Binding a surface made largely of loops means covering exposed hydrophobic side chains while satisfying the backbone groups and charges among them. The site considered here, on a MaoC family dehydratase from Pseudomonadota, posed this problem for an 82-residue minibinder.

Target sequence: MNDGKKMYWEDFSPGVRECIGQVTVDRQEVFEFAERYDPQPFHIDEEAAKNSIYGGIIASGWHTCSMVMRLMCDSYLLNSTSLGSPGIEEVKWLLPVYPDDVLTAFRTVTETRASASKPDRGIVKTFWETENQSGDLVMSMAGINFFLRRAT

Starting binder: GPTPEEIELYREVRAKAREILEAGEVTEEDIAELDQLFKARPSLKQNPLYMHVHILKRPGLSNDHLLKVVRELYEAAEEALR

Backbone model:
Amino acid sequence: MNDGKKMYWEDFSPGVRECIGQVTVDRQEVFEFAERYDPQPFHIDEEAAKNSIYGGIIASGWHTCSMVMRLMCDSYLLNSTSLGSPGIEEVKWLLPVYPDDVLTAFRTVTETRASASKPDRGIVKTFWETENQSGDLVMSMAGINFFLRRAT
Amino acid sequence: GPTPEEIELYREVRAKAREILEAGEVTEEDIAELDQLFKARPSLKQNPLYMHVHILKRPGLSNDHLLKVVRELYEAAEEALR
């Protein structure tokens, strides 16, 4: 139920795969991100990209991660007690992402546990999957986030 | 090492890729057949060789470009079978 209540650690449950949103890959943003953060030729140079195996410009894998991060923020993190993350355990960039692709992201909580060292919070382990408009998996990501526990 | 199902996939992909390279033309039927080899094996749909088929399905690539992708797919299947 999404009634505007803030999500605490106790509100995350393992096992349910949920859509967290959708984004269309904007061509201009692909160039802007890559010029700033990942200027490999197949991300920024139309001719080089055309001549690469990809056959055209593709988004940086880090840009795909950033788009999914925004979907996480919009769908649940900004309405939560998130304390941040110690890291991403794994990212797999499985298929190239092209401008105008429509990416749909999903979240599955894989484990929750109370923090042994900091009793005011718990740990949520999550697996994210990102599919394109054809339903093909373009990226998967596994990571950990901390959330405050409810006061008793 | 690769599982028996992976070995079967790689052998079929290699054989089909070789046929395409010998013919010198990549048809829509060829691409659909390659796609089906992966789609028939749901446990392997994240297999890294699928990237090549994903690229082949992109519209507007010249036959020369498609053959380049098929050659890389062939070489990847060969390497996976070593």
């Amino acid at each position: 139920m999404n009634d505007g209540k803030k999500m605490y650690w106790e509100d995350f449950s393992p096992g349910v795969r949920e859509c967290i949103g959708q984004v269309t890959v904007d061509r201009q943003e692909v160039f802007e991100f890559a010029e700033r953060y990942d200027p490999q030729p197949f991300h920024i140079d139309e001719e080089a990209a055309k001549n690469s195996i990809y056959g055209g410009i593709i988004a940086s894998g880090w840009h795909t991660c950033s788009m999914v991060m925004r979907l996480m923020c919009d769908s649940y993190l900004l309405n939560s007690t998130s304390l941040g993350s110690p890291g991403i355990e794994e990212v797999k960039w499985l298929l190239p992402v092209y401008p105008d692709d429509v990416l749909t992201a999903f979240r599955t909580v894989t484990e929750t546990r109370a923090s042994a060292s900091k009793p005011d919070r718990g740990i949520v382990k999550t697996f994210w999957e990102t599919e394109n408009q054809s339903g093909d998996l373009v990226m998967s990501m596994a990571g950990i986030n901390f959330f405050l526990r409810r006061a008793t | 090492g690769p599982t028996p199902e992976e070995i079967e996939l790689y052998r079929e992909v290699r054989a089909k890729a070789r046929e395409i390279l010998e013919a010198g033309e990549v048809t829509e039927e060829d691409i659909a057949e390659l796609d089906q080899l992966f789609k028939a094996r749901p446990s392997l749909k994240q297999n890294p060789l699928y990237m090549h088929v994903h690229i082949l399905k992109r519209p507007g690539l010249s036959n020369d470009h498609l053959l380049k992708v098929v050659r890389e797919l062939y070489e990847a299947a060969e390497e996976a079978l070593r």

At the start, binder helix 4 lay against target Ile53, helix 3 covered target Leu95 and Pro96, and binder Lys39 in helix 2 paired with target Asp136. Each design was made from the best so far, the incumbent, and replaced it only by ranking higher. All structures and outcomes were predicted computationally, and none was verified in the laboratory.

## Design 1: H65Y

The swap H65Y in helix 4 brought a large predicted loss. Binder His65 had rested against target Ile53 and hydrogen-bonded to its backbone. Tyrosine may have been too long for that arrangement, but the complex could not be modelled reliably, so its contacts were unknown.

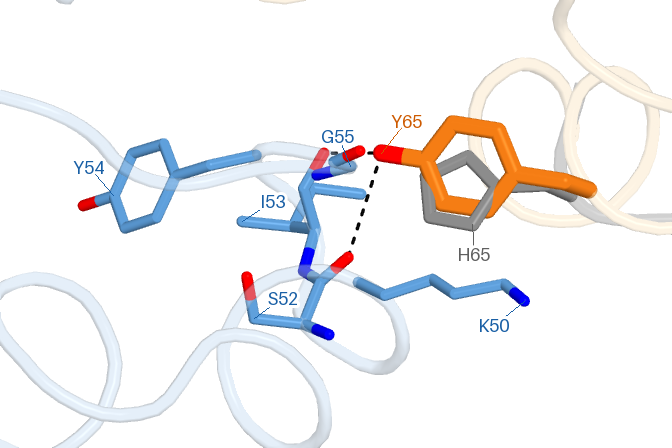
H65Y near target Ser52, Ile53 and Tyr54, with the old side chain in gray, the new in orange and target residues in blue. Only one of the repeated predictions is pictured each time, with dashes for its possible hydrogen bonds; the text counts only contacts that most of the models share.

## Design 2: Q46G

With Q46G, computed binding went up, and this design became the incumbent. Binder Gln46, in a loop, had lain against target Leu94 and Leu137, which glycine only grazed. However, neighboring binder Lys45 gained a salt bridge to target Glu131, suggesting that a smaller, more flexible residue let the loop settle more favorably.

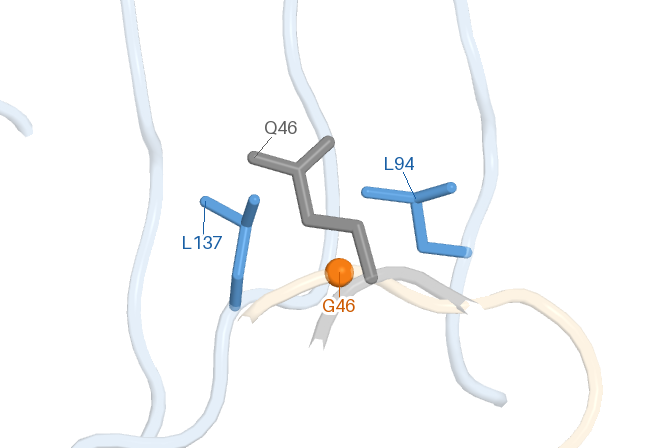
Q46G beside target Leu94 and Leu137.

## Design 3: Y50F

Y50F left predicted binding about the same and was not kept. In helix 3, phenylalanine covered target Leu95 and Asp136 as tyrosine had, so the hydroxyl appeared to contribute little.

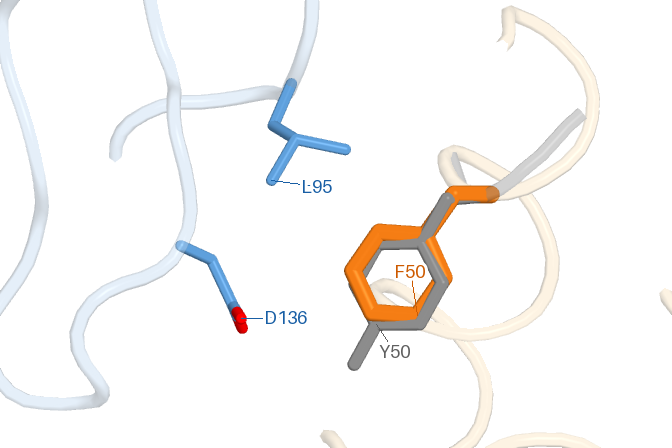
Y50F beside target Leu95 and Asp136.

## Design 4: K68W

The design carrying K68W was predicted to bind better and became the incumbent. Binder Lys68 in helix 4 had leaned on target Ile53, whereas tryptophan lay against both Ser52 and Ile53. Its broad ring probably shielded more of this target loop from water than a slender lysine could.

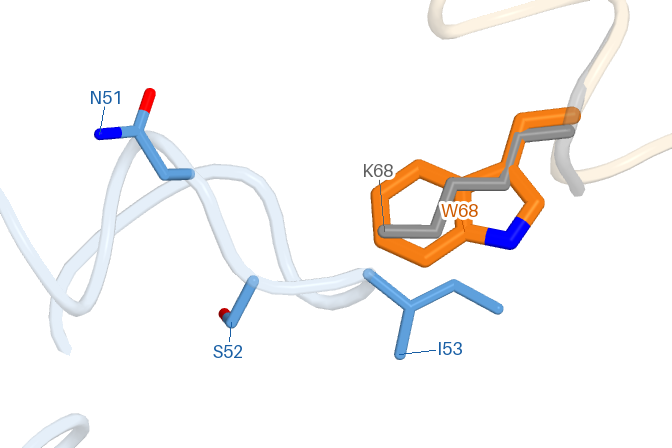
K68W with target Asn51, Ser52 and Ile53.

## Design 5: L49A and Y50R

Together, L49A and Y50R in helix 3 made the design less likely to bind, by the model. Binder position 49 had no lasting target contact in either form. Arg50 formed a salt bridge to target Asp136 but gave up the packing on Leu95, and binder Lys39 lost its own bridge to that aspartate. Binder Lys45 exchanged target Glu131 for Glu129 and lost a hydrogen bond to the Gly135 backbone. The new charge pairs apparently did not repay these losses.

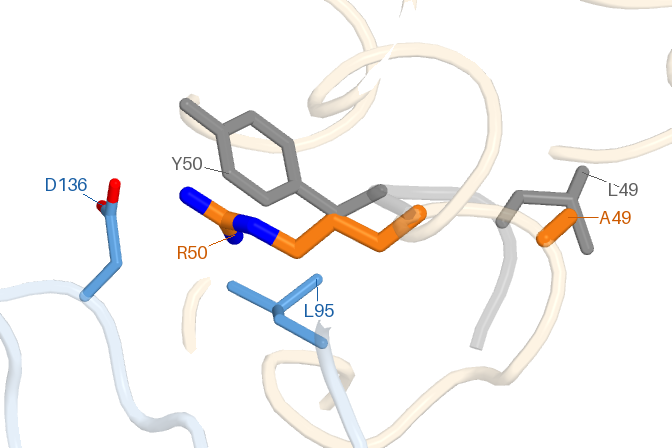
Y50R and L49A with target Leu95 and Asp136.

## Design 6: K57R and L61P

Computed binding went down with K57R and L61P. In helix 3, Arg57 turned a glancing contact with target Asp136 into a salt bridge. In the following binder loop, Pro61 lost leucine's light touch on target Gly55, while binder His65 lost a hydrogen bond to the backbone of target Ser52. Proline's rigidity may have shifted the start of helix 4, although neither swap was tested alone.

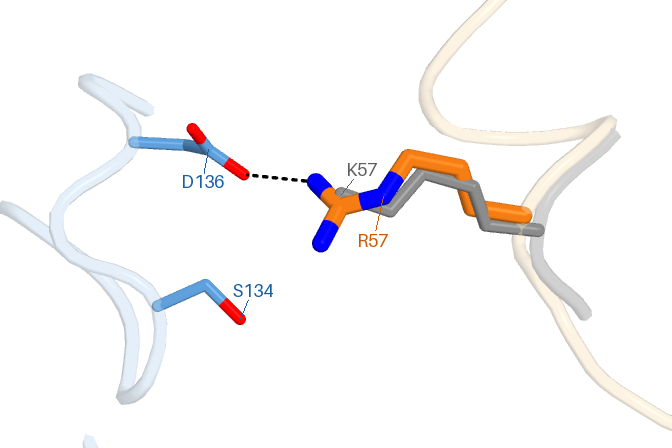
K57R near target Ser134 and Asp136.

## Design 7: K57Y

K57Y made no appreciable difference to predicted binding, and the incumbent stood. Binder Lys57 had only brushed target Asp136, and tyrosine found no lasting partner, so there seemed little to lose.

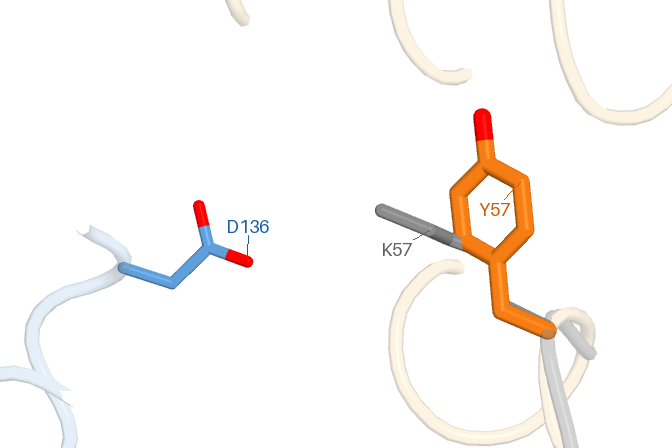
K57Y near target Asp136.

## Design 8: R58M and E72Y

A large predicted loss followed R58M and E72Y. Binder loop residue Met58 retained arginine's contact with target Tyr98 and added Gly55, while Tyr72 in helix 4 met target Ile53 as glutamate had. These contacts did not explain the loss, which could not be assigned to either swap.

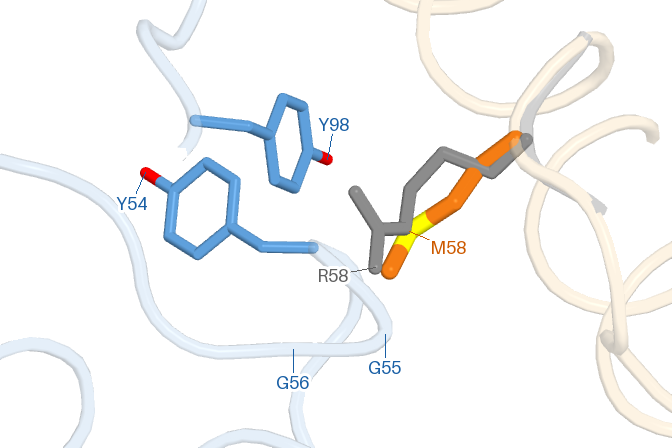
R58M with target Tyr54, Gly55, Gly56 and Tyr98.

## Design 9: K45R and H52Y

K45R and H52Y gave a predicted gain, and both were carried forward. In the binder loop, Arg45 preserved the salt bridge to target Glu131 and the hydrogen bond to the Gly135 backbone. It now packed against target Glu131 instead of Leu137, though it approached the like charge of Arg17. In helix 3, Tyr52 reached target Ile53, where histidine had made no steady contact. Either swap, or both, could have supplied the benefit.

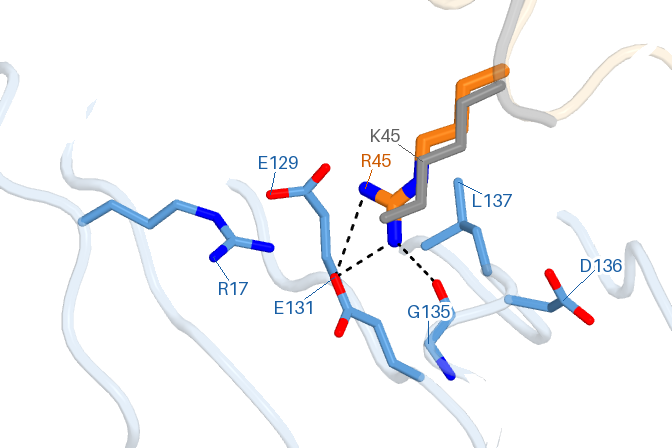
K45R among target Arg17, Glu131, Gly135 and Leu137.

## Design 10: Y50E

The Y50E design was predicted to bind worse. Binder Tyr50 had covered target Leu95 and Asp136, but glutamate scarcely reached Leu95, and binder Met51 lost contact with target Pro96. A carboxylate was probably a poor substitute for a ring between a hydrophobic residue and an acidic one.

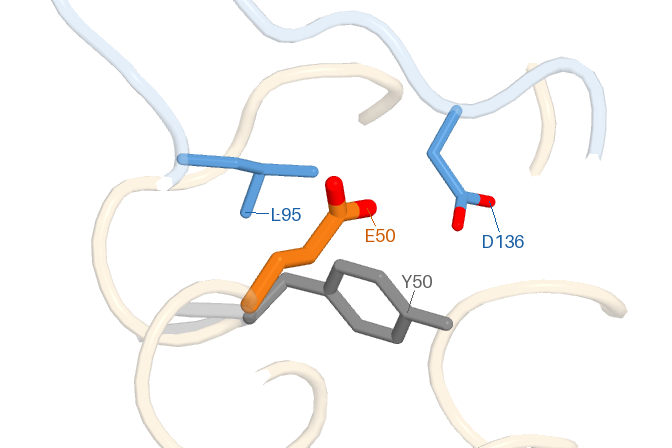
Y50E beside target Leu95 and Asp136.

## Design 11: K39D and Y50R

Combining K39D with Y50R lowered computed binding. Aspartate at binder position 39 abolished the salt bridge to target Asp136, and binder Arg50 touched only target Leu95. Binder Arg45 gained contact with target Leu137, while binder Val69 came away from target Ile53. The charge reversal was a plausible cause, but Y50R had also appeared in an earlier predicted loss.

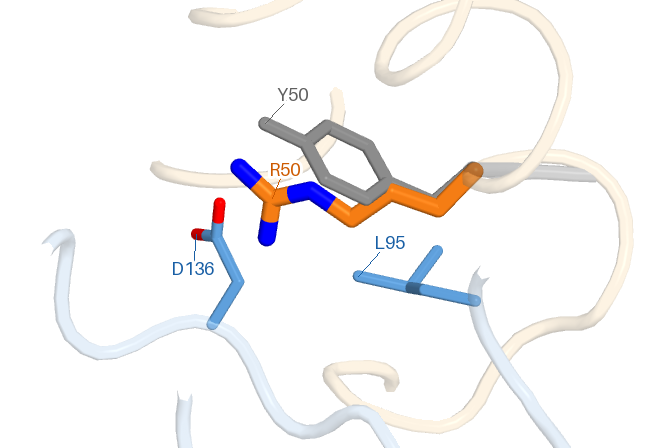
Y50R beside target Leu95 and Asp136.

## Design 12: L66K and R82Q

Predicted binding held level with L66K and R82Q, and neither was kept. Binder position 66 in helix 4 and position 82 at the chain's end had no steady target contact before or after, which probably explained their tolerance.

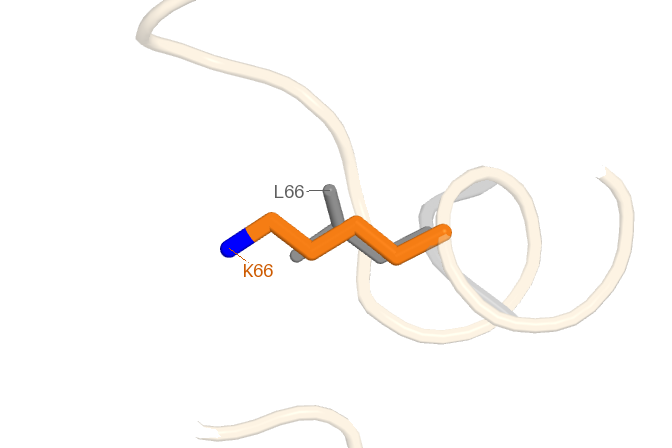
L66K, with no target residue near enough to be drawn.

## Design 13: V69R

V69R made the design much less likely to bind, by the model. Like valine, Arg69 in helix 4 rested on target Ile53, and it added hydrogen bonds to the backbone of Ser52 and Ile53. Binder His65, however, lost its bonds to those same residues, along with its packing. The long arginine seemed to have displaced a better-placed neighbor.

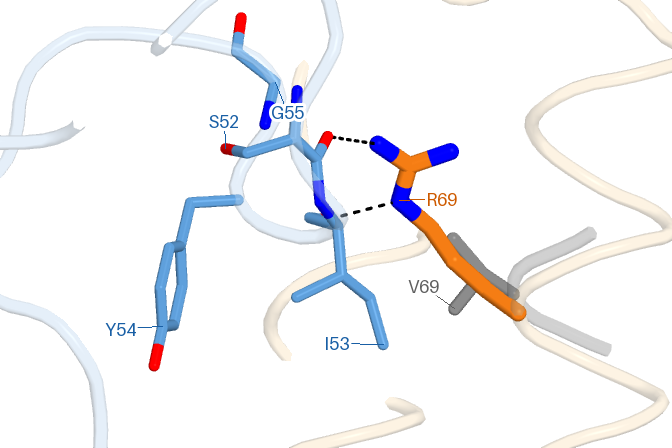
V69R with target Ser52, Ile53, Tyr54 and Gly55.

## Design 14: L61Y and H65T

Computed binding fell sharply with L61Y and H65T. Binder Tyr61 lay more fully against target Gly55 than leucine had and hydrogen-bonded to the Tyr54 backbone. Yet binder Thr65 kept none of histidine's contacts with target Ser52 and Ile53, and binder Ile55 parted from target Tyr54. Taken with H65Y, this pointed to removal of the histidine as the likelier cause.

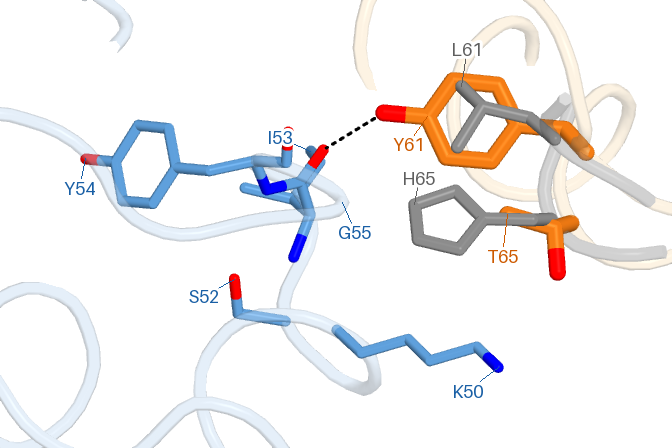
L61Y and H65T with target Ser52, Ile53, Tyr54 and Gly55.

## Design 15: K39Y and E72W

The pair K39Y and E72W produced a predicted loss. Binder Tyr39 replaced the salt bridge to target Asp136 with a hydrogen bond. Binder Trp72 stayed on target Ile53, but binder Val69 lost its contact there. Weaker charge attraction, crowding by the large ring, or both may have been responsible.

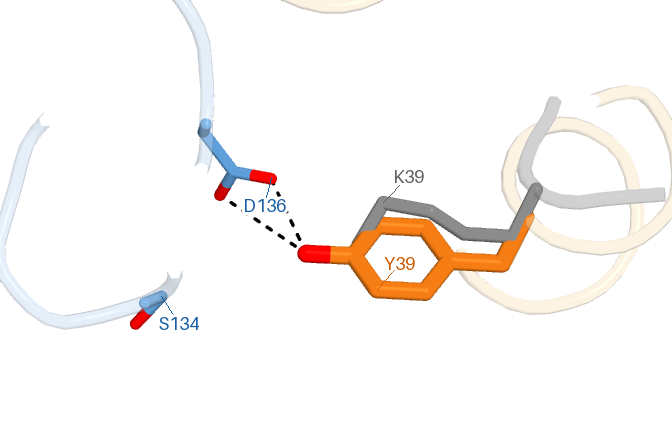
K39Y near target Ser134 and Asp136.

## Design 16: V69Y

With V69Y, the design was predicted to bind far worse. Binder Tyr69 kept contact with target Ile53 and hydrogen-bonded to the Ser52 and Ile53 backbone, and binder Arg45 gained target Leu137. But binder Tyr52 and Ile55 both left target Ile53, and Ile55 also left target Tyr54. As with arginine, extra bulk here apparently cost the neighbors their contacts.

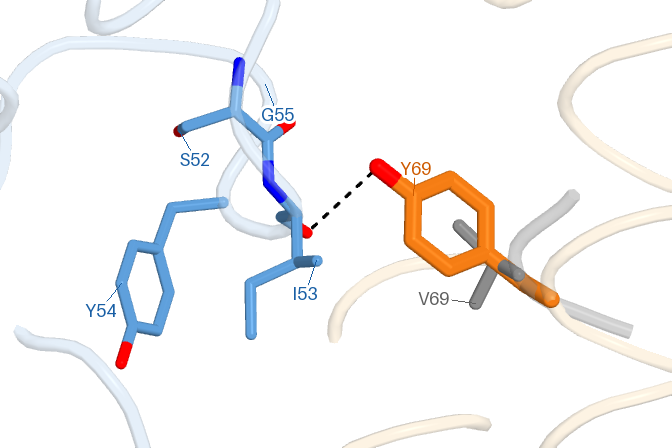
V69Y with target Ser52, Ile53, Tyr54 and Gly55.

## Design 17: Y50F

Repeated on the newer incumbent, Y50F left computed binding essentially unchanged and was not kept. The ring still covered target Leu95 and Asp136. Binder Lys57 gained a salt bridge to that aspartate, without evident benefit.

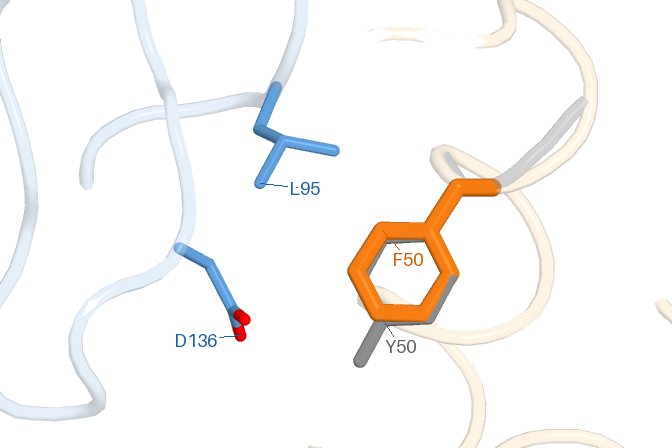
Y50F beside target Leu95 and Asp136.

## What the predictions favored

The best overall was design 9, which carried K45R, Q46G, H52Y and K68W. It was predicted to bind far better than the start, with a confidently modelled interface.

Final binder: GPTPEEIELYREVRAKAREILEAGEVTEEDIAELDQLFKARPSLRGNPLYMYVHILKRPGLSNDHLLWVVRELYEAAEEALR

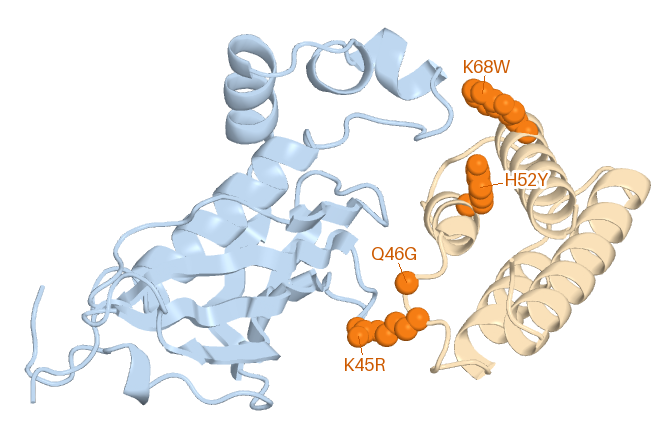
The whole final complex, with the target in pale blue, the binder in pale orange and side chains that differ from the start as orange spheres.

The predictions favored a close-fitting shell around target Ile53, built from binder Tyr52, Ile55, His65, Trp68, Val69 and Glu72. Within it, they preferred histidine at 65 to bond with the target backbone, a broad aromatic ring at 68 and a compact hydrophobic side chain at 69.

A second patch, target Leu95 and Pro96, was covered by binder Met51, His54 and an aromatic ring at 50, either tyrosine or phenylalanine. Nearby, binder Arg58 lay on target Tyr98. Positive side chains at binder positions 39 and 45 paired with target Asp136 and Glu131, respectively, and glycine was favored over glutamine at binder position 46.

The changes to avoid, by the model, were replacing His65, enlarging Val69 and placing a charge at 50. Replacing Lys39, Arg58 or Glu72, or putting proline at 61, was also suspect, though tested only in pairs. Above all, the predictions favored adding contacts where there was room, since new hydrogen bonds and salt bridges did not pay when they displaced those of a neighbor.